Interviewer: What is the target, and where does the binder sit?

Designer: It is Avd, a diversity-generating retroelement protein from Planctomycetota, or possibly one domain of it. A nanobody is modelled against a mostly helical surface that mixes aromatic, aliphatic and charged side chains. All structures and binding effects here, however plausible, are predictions rather than measurements.

Interviewer: The target sequence is: MMAEELKVIADFYDFMLWMIKHTEKFPRHHRYSLGLAIENRLQSILGLLLRAKYTRDKAPILSEANMELEALRFQIRLAKDLKVLPVKSHGHAAGLMQSIGSQIGGWAKRKA

The starting nanobody, numbered sequentially rather than by an antibody scheme, is: EVQLVESGGGLVQAGGSLRLSCVASGITLSTLLLAWYRQPPGNERDWVATILKGSTHSADSVKGRFTVSRDNAKNTLYLQMNSLEPEDTATYYCWDDDRYIWGQGTLVTVSS

In silico complex, binder last:
């Protein structure tokens, strides 16, 4: 059976790959500002999840990952509001982030 | 000619099962995000289920009853629908998020 931390890291990696395919399509006015900011936050969250995997006291790291995920939700919503991310793609992103957030929350409540 | 073609719809009694297929021609289906939507008679198109690489997500109304899957070798997306209810009556569409294209739809009618 796959460990839950491996699942959330794999799910987030796939989400990151998919989201980068969208930020690559942002027009020039937004690609190296909002697009880059989204990409940097995606990498930051992945780094936090990997650090949590190899750290005994995971709770502070996972709390930080949750805060970063919340900021990411707003950046992606801004991309939709600026019409550089299609409404349907934003819908998928929101659902995926909700799933990832639930997994982070479940991971944070468990004792290693 | 680039298109997605859904099949497998039909008339089924409540409690029954159907398996829908979506086959792409002229293109390879996205290896990242694919989805199923449905449009009940007289209503808007509603999200049903998403597959992102190997992870799946579904709407609460179909969770536990519908399973989305893909076979990349056959260039095909599937939706297994079990325990069908009259409220599942709709035209079902597949969605390729890389290309922003819909299929033509396949009608599912669930009789009581």
């Amino acid at each position: 059976m796959m460990a839950e931390e491996l699942k959330v890291i794999a799910d987030f990696y796939d989400f990151m790959l998919w989201m980068i395919k969208h930020t690559e399509k942002f027009p020039r006015h937004h690609r190296y500002s909002l697009g880059l900011a989204i990409e940097n936050r995606l990498q930051s969250i992945l780094g936090l999840l990997l650090r949590a995997k190899y750290t005994r006291d995971k709770a502070p790291i996972l709390s930080e990952a949750n805060m970063e995920l919340e900021a990411l939700r707003f950046q992606i919503r801004l991309a939709k509001d600026l019409k550089v991310l299609p409404v349907k793609s934003h819908g998928h992103a929101a659902g995926l982030m909700q799933s990832i957030g639930s997994q982070i929350g479940g991971w944070a409540k468990r004792k290693a | 000619e680039v298109q997605l073609v859904e099949s497998g719809g039909g008339l089924v009694q409540a409690g029954g099962s159907l398996r829908l297929s979506c086959v792409a021609s002229g293109i390879t289906l996205s290896t990242l995000l694919l989805a199923w939507y449905r449009q009940p008679p007289g209503n808007e198109r509603d999200w049903v289920a998403t597959i992102l690489k190997g992870s799946t997500h579904s709407a609460d109304s179909v969770k536990g009853r519908f399973t989305v899957s893909r076979d990349n070798a056959k260039n095909t997306l599937y939706l297994q629908m079990n325990s069908l209810e009259p409220e599942d009556t709709a035209t079902y569409y597949c969605w390729d998020d890389d290309r922003y294209i819909w299929g033509q739809g396949t009608l599912v009618t669930v009789s009581s």

Does S55T strengthen how the binder holds onto the target?

Designer: No, predicted binding stays roughly where it was. In CDR2, serine only grazes target D11, while threonine hydrogen-bonds to it without evident benefit. The starting design remains our reference, the best so far, on which each mutant is built.

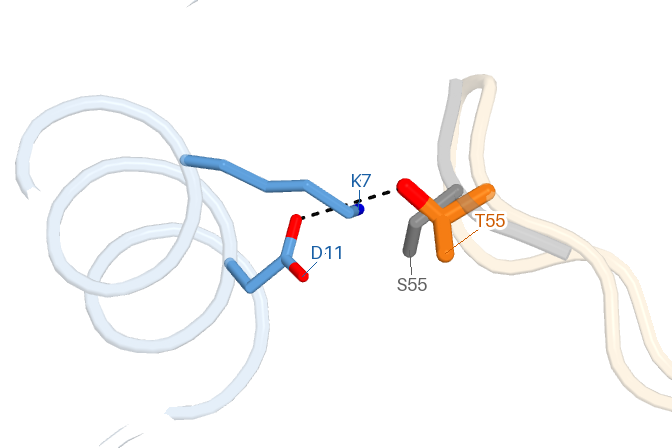
S55T beside target K7 and D11, with the old side chain gray, the new one orange and target residues blue. These views use one predicted model apiece and draw its polar contacts as dashes; the description keeps to bonds found in a majority of the models.

Interviewer: Tell me whether the K53G mutant gains or loses affinity.

Designer: It gains predicted affinity and becomes the reference. This CDR2 lysine forms a salt bridge with target D14, which glycine hardly reaches. Elsewhere, binder T31 gains a hydrogen bond to target K21 and binder D97 settles against target S89, while binder L32 leaves target L17 and W18. Removing the long side chain may let the loops seat better.

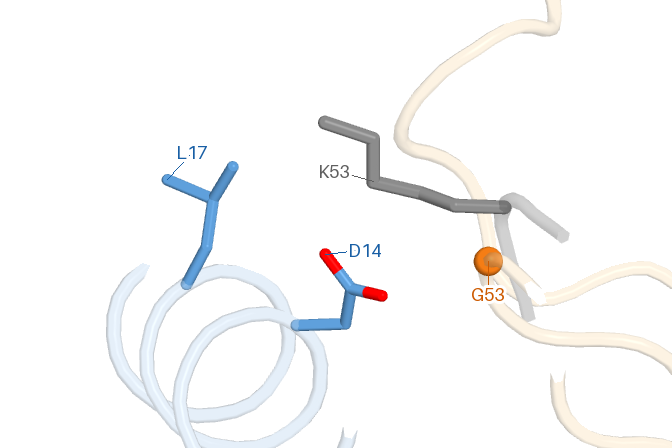
K53G beside target D14 and L17.

Interviewer: Is D97Q with R99S and Y100E an upgrade over the reference?

Designer: No, it's a large predicted downgrade, with no reliable placement of the binder. In the reference's CDR3, D97 hydrogen-bonds to target W18, H22 and S89, Y100 meets target H22 and P86, and R99 has no lasting contact. Disturbing the aspartate's network is a plausible cause, but the mutations can't be judged separately.

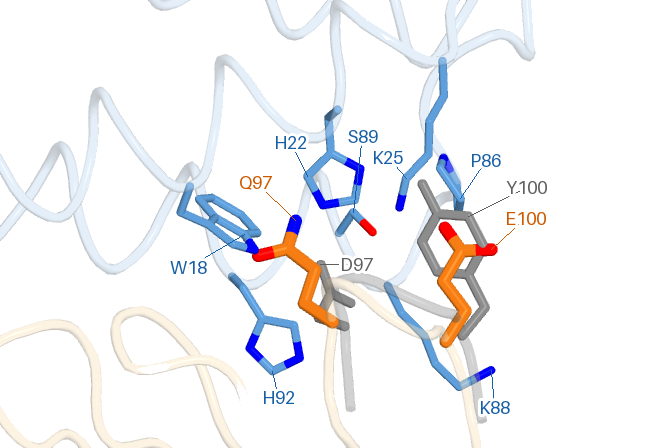
D97Q and Y100E laid onto the earlier pose, near target W18, H22, P86 and S89.

Interviewer: Does L33Y strengthen binding to the target?

Designer: No, predicted binding gets far weaker. The CDR1 leucine nestles against target W18 and H92, whereas the mutant finds no convincing fit. Tyrosine is probably too bulky for the space beside those rings.

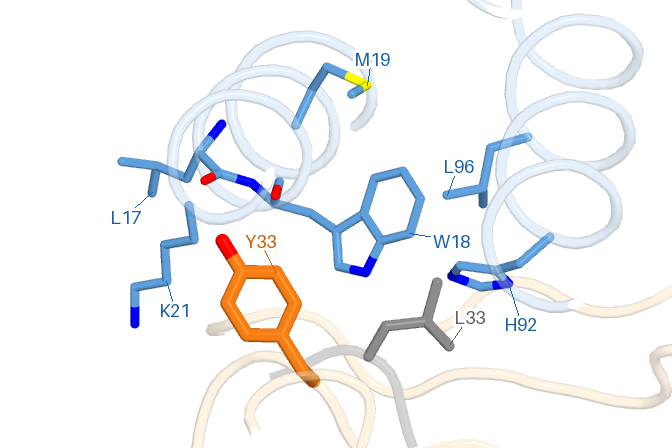
L33Y among target residues including W18, H92 and L96.

Interviewer: Is H57F neutral as far as binding goes?

Designer: No, it's predicted to be very detrimental. This CDR2 histidine rests against target L96 and S99, and with phenylalanine the binder's position becomes uncertain. A somewhat larger, nonpolar ring may fit poorly against that helix.

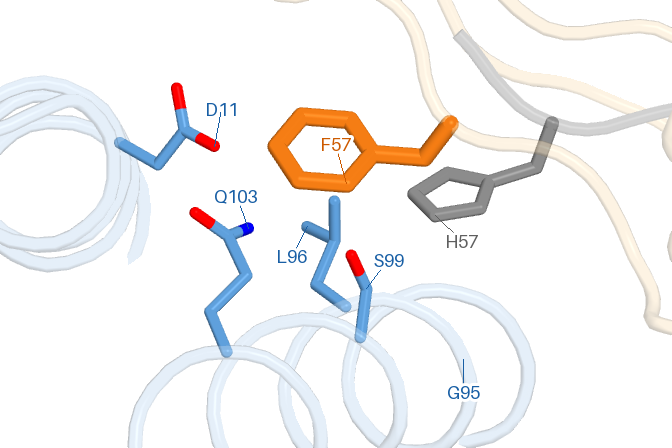
H57F near target G95, L96 and S99.

Interviewer: Is the mutant with L29I and S55A worse at binding than the reference?

Designer: No, it is predicted to be better, and both mutations carry forward. Position 29 in CDR1 makes no persistent contact either way, and A55 brushes target D11 and L96 just as serine does. The contacts don't explain the gain.

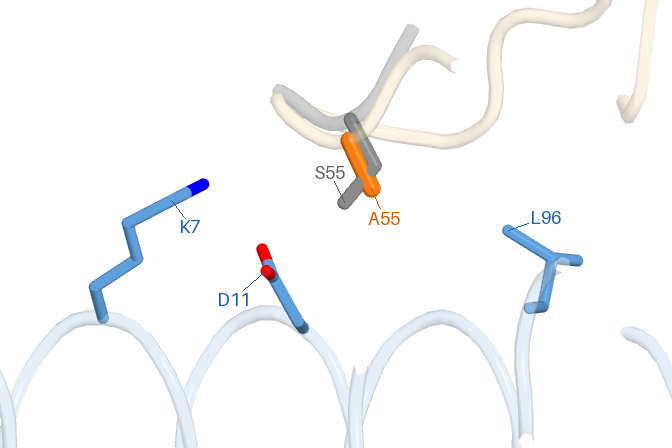
S55A beside target K7, D11 and L96.

Interviewer: Does L32D strengthen the binder's hold?

Designer: No, modelled binding stays roughly level, so the reference keeps leucine. In CDR1, aspartate turns a glancing contact with target K21 into a salt bridge, and binder D98 gains a hydrogen bond to target W18. The cost of drawing charged groups out of water may offset those gains.

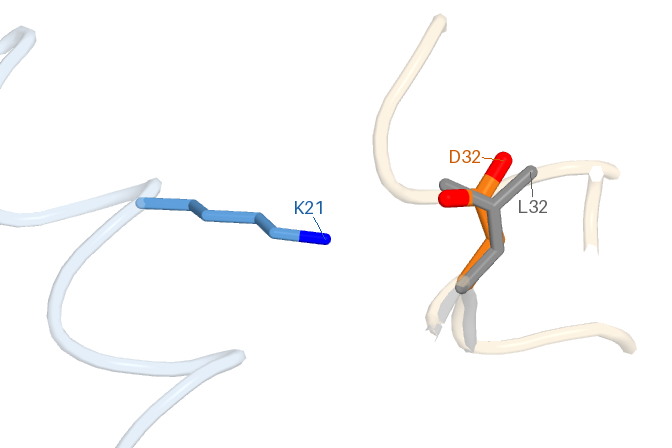
L32D beside target K21.

Interviewer: Tell me whether H57V gains or loses affinity.

Designer: It gains predicted affinity and joins the reference. Valine lies against target G95, as histidine does by this stage. The backbone of binder G54 gains a hydrogen bond to target K7, and binder A55 closes onto target D11, although binder T31 loses its bond to target K21. Given the phenylalanine result, a compact side chain may let CDR2 approach more closely.

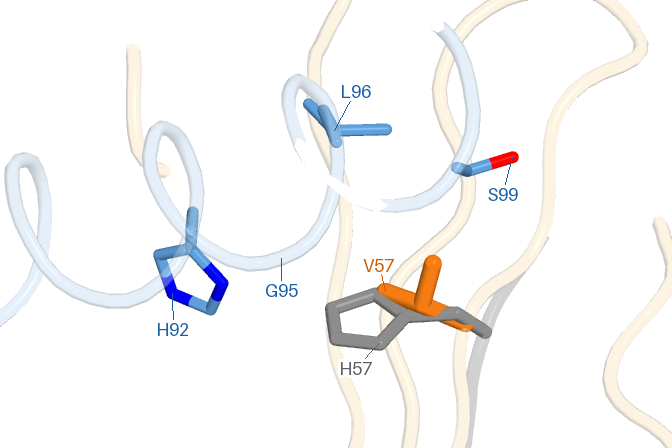
H57V near target H92, G95, L96 and S99.

Interviewer: Is G53D an upgrade for binding?

Designer: No, it's a steep predicted downgrade. Glycine skims target D14, while the aspartate mutant has no dependable binding arrangement. Repulsion between the acids is a likely contributor. Since glycine also beats lysine, this spot seems to favor minimal size and tolerate positive charge better than negative.

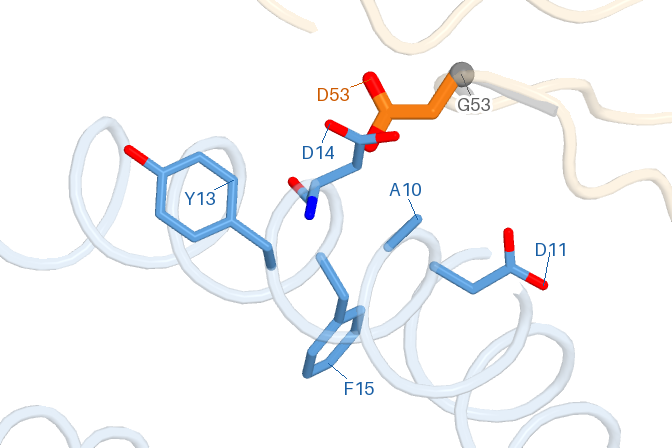
G53D laid onto the earlier pose, near target D11, Y13 and D14.

Interviewer: Do L32D, S58Y and R99H together strengthen binding?

Designer: Yes, they strengthen predicted binding, and all enter the reference. Binder D32 only grazes target K21 here, as leucine does, and positions 58 in CDR2 and 99 in CDR3 have no stable contact before or after. Binder V57 gains contact with target L96, while binder D98 loses its backbone bond to target K25 and binder Y100 leaves target H22. These shifts give no clear explanation, and no single mutation earns the credit.

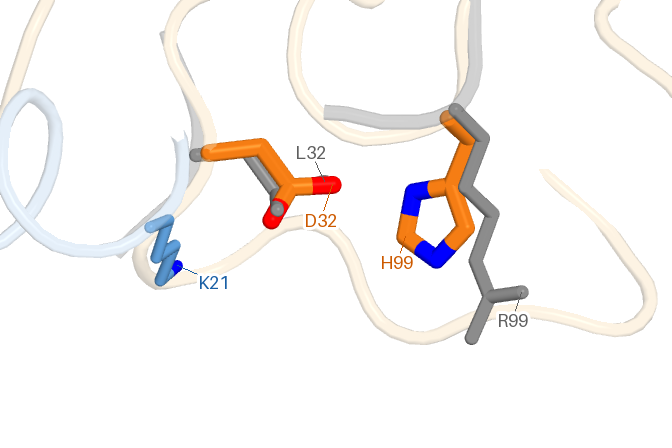
L32D and R99H, shown with target K21.

Interviewer: Is L52Y a neutral change?

Designer: No, it's strongly detrimental in the prediction. This CDR2 leucine fits against target D14, F15, W18 and L96. Tyrosine hydrogen-bonds to the target backbone at D14 and W18 but gives up F15 and L96. Binder A55 also leaves target D11, and binder Y100 leaves target P86. The new bonds apparently can't replace a snug hydrophobic fit.

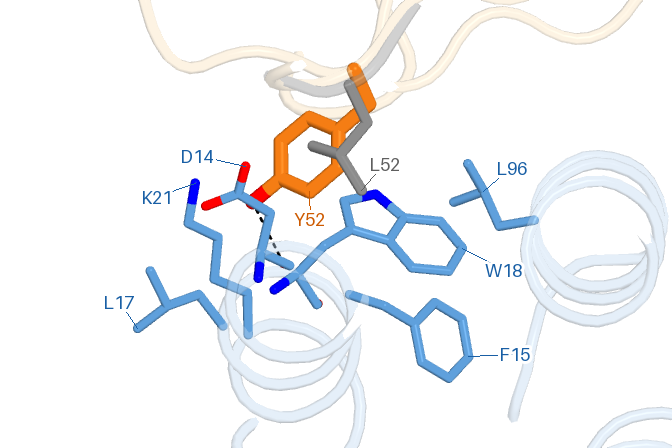
L52Y near target D14, F15, W18 and L96.

Interviewer: Is the Y100S mutant worse at binding than the reference?

Designer: No, it is predicted to be equivalent, and the reference stands. Serine loses the tyrosine's contact with target P86, suggesting that this contact between CDR3 and a target loop contributes little.

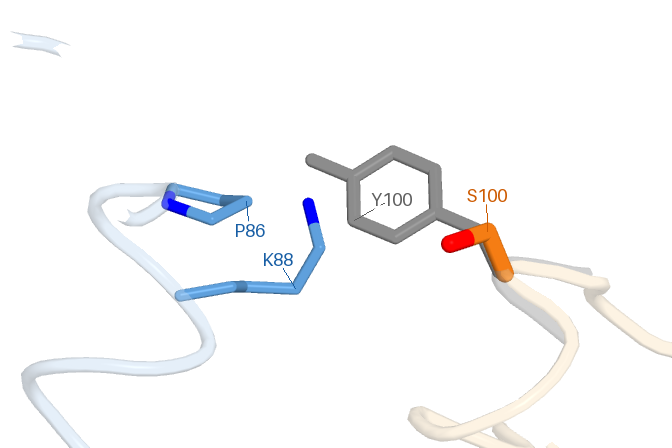
Y100S beside target P86 and K88.

Interviewer: Does combining T50S, A55N and D97T tighten the binder's hold?

Designer: No, predicted binding gets much weaker. In CDR2, S50 keeps the hydrogen bond to target H92 but loses threonine's packing, while N55 stays against target D11, reaches target L96 and bonds to target S99. In CDR3, T97 meets target H92 and keeps the bond to target W18, but loses those to H22 and S89. Among other shifts, binder V57 leaves target G95 and L96. The reduced network at 97 is a suspect, though it isn't isolated.

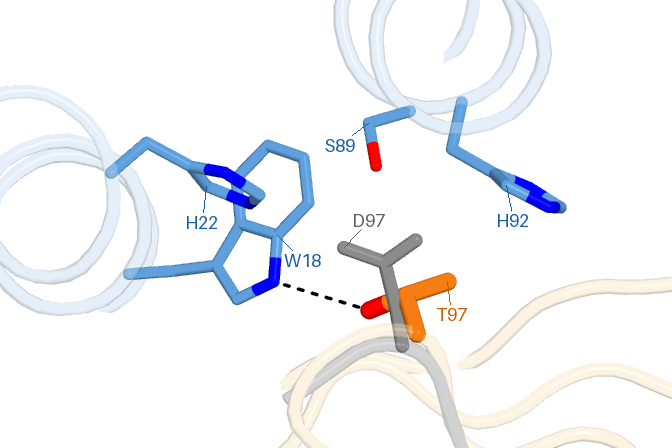
D97T among target W18, H22, S89 and H92.

Interviewer: Tell me whether Y100A gains or loses affinity.

Designer: Neither; predicted affinity is about unchanged, so tyrosine stays. Alanine gives up target P86, as serine does, which again suggests the ring is dispensable in this reference.

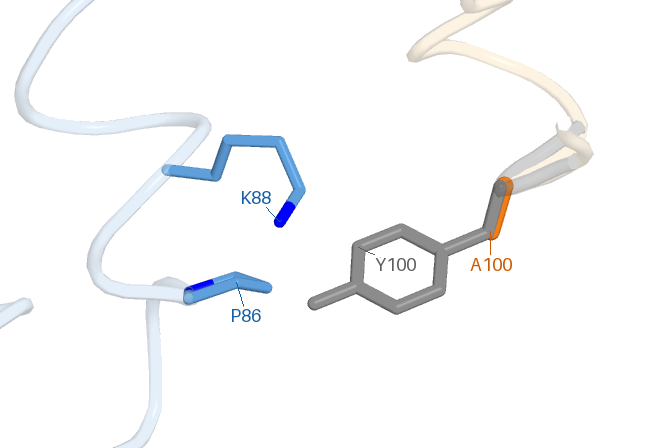
Y100A beside target P86 and K88.

Interviewer: Is D32E with D97L an upgrade over the reference?

Designer: No, it's a major predicted downgrade, without a trustworthy placement. In the reference, binder D32 only skims target K21, whereas binder D97 bonds to target W18, H22 and S89. Leucine's side chain can't form those bonds, making it the likelier cause, though glutamate may contribute.

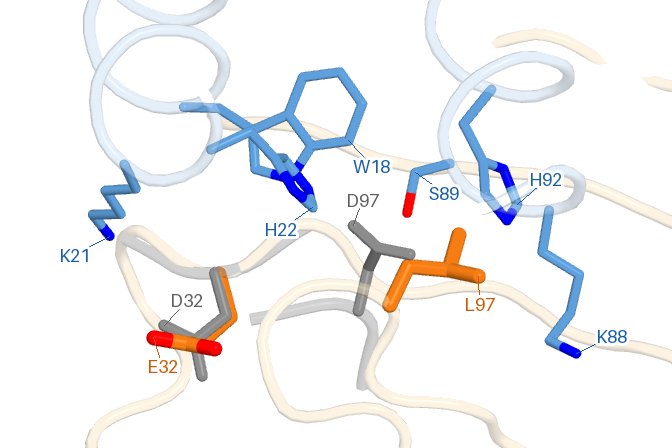
D97L and D32E laid onto the earlier pose, near target W18, K21, H22 and S89.

Interviewer: Do T31I, L52V and Y100L strengthen binding?

Designer: No, computed binding gets far weaker. In CDR1, I31 trades a hydrogen bond to target K21 for contact with target L17. Binder V52 keeps target D14 and L96 but loses F15 and W18, and binder L100 leaves target P86. Binder A55 gains a backbone bond to target D11, but binder V57 and W102 lose target L96 and K88, respectively. Valine may be too short for the aromatic patch, although the other mutations could share the blame.

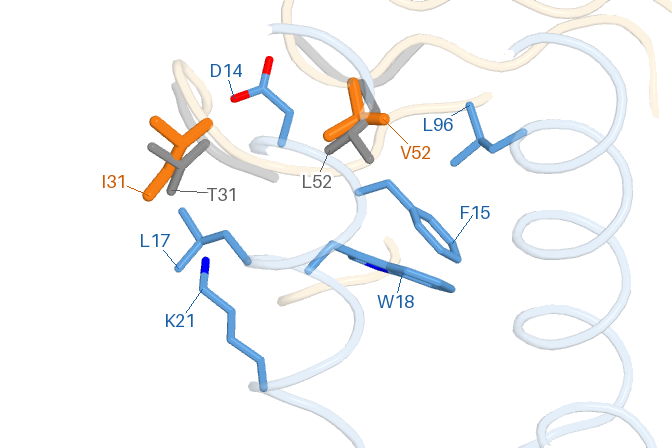
L52V and T31I near target F15, L17, W18 and K21.

Interviewer: Which design comes out best overall?

Designer: The one carrying L29I, L32D, K53G, S55A, H57V, S58Y and R99H. It is predicted to bind far better than the start, with a confidently modelled interface.

Its sequence is: EVQLVESGGGLVQAGGSLRLSCVASGITISTDLLAWYRQPPGNERDWVATILGGATVYADSVKGRFTVSRDNAKNTLYLQMNSLEPEDTATYYCWDDDHYIWGQGTLVTVSS

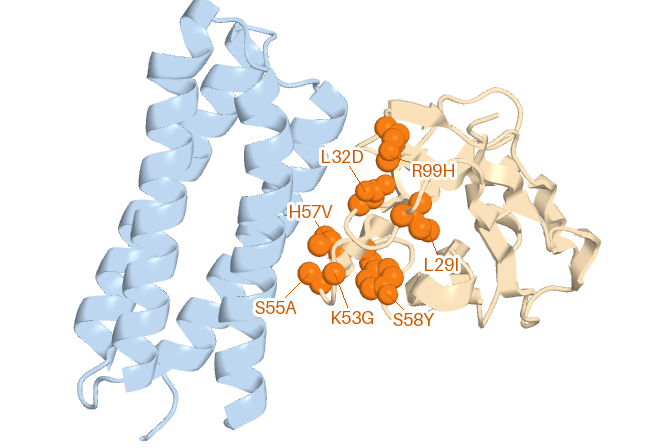
The final complex, with the target pale blue, the binder pale orange and side chains that differ from the start as orange spheres.

Interviewer: What does this target want from a binder?

Designer: The predictions favor leucines at binder positions 33 and 52, which between them cover target F15, W18, H92 and L96. They also favor binder D97 bonding to target W18, H22 and S89, although its replacements all come with other mutations. Binder T50 and framework Y37 bond to target H92, while binder W95 and W102 lie against target K88.

In CDR2, they favor small residues: glycine at 53, valine at 57 and possibly alanine at 55. Binder position 100 tolerates serine or alanine. They disfavor tyrosine at 33 or 52, phenylalanine at 57 and aspartate at 53. Overall, the predictions appear to reward close fit more reliably than an added hydrogen bond or salt bridge.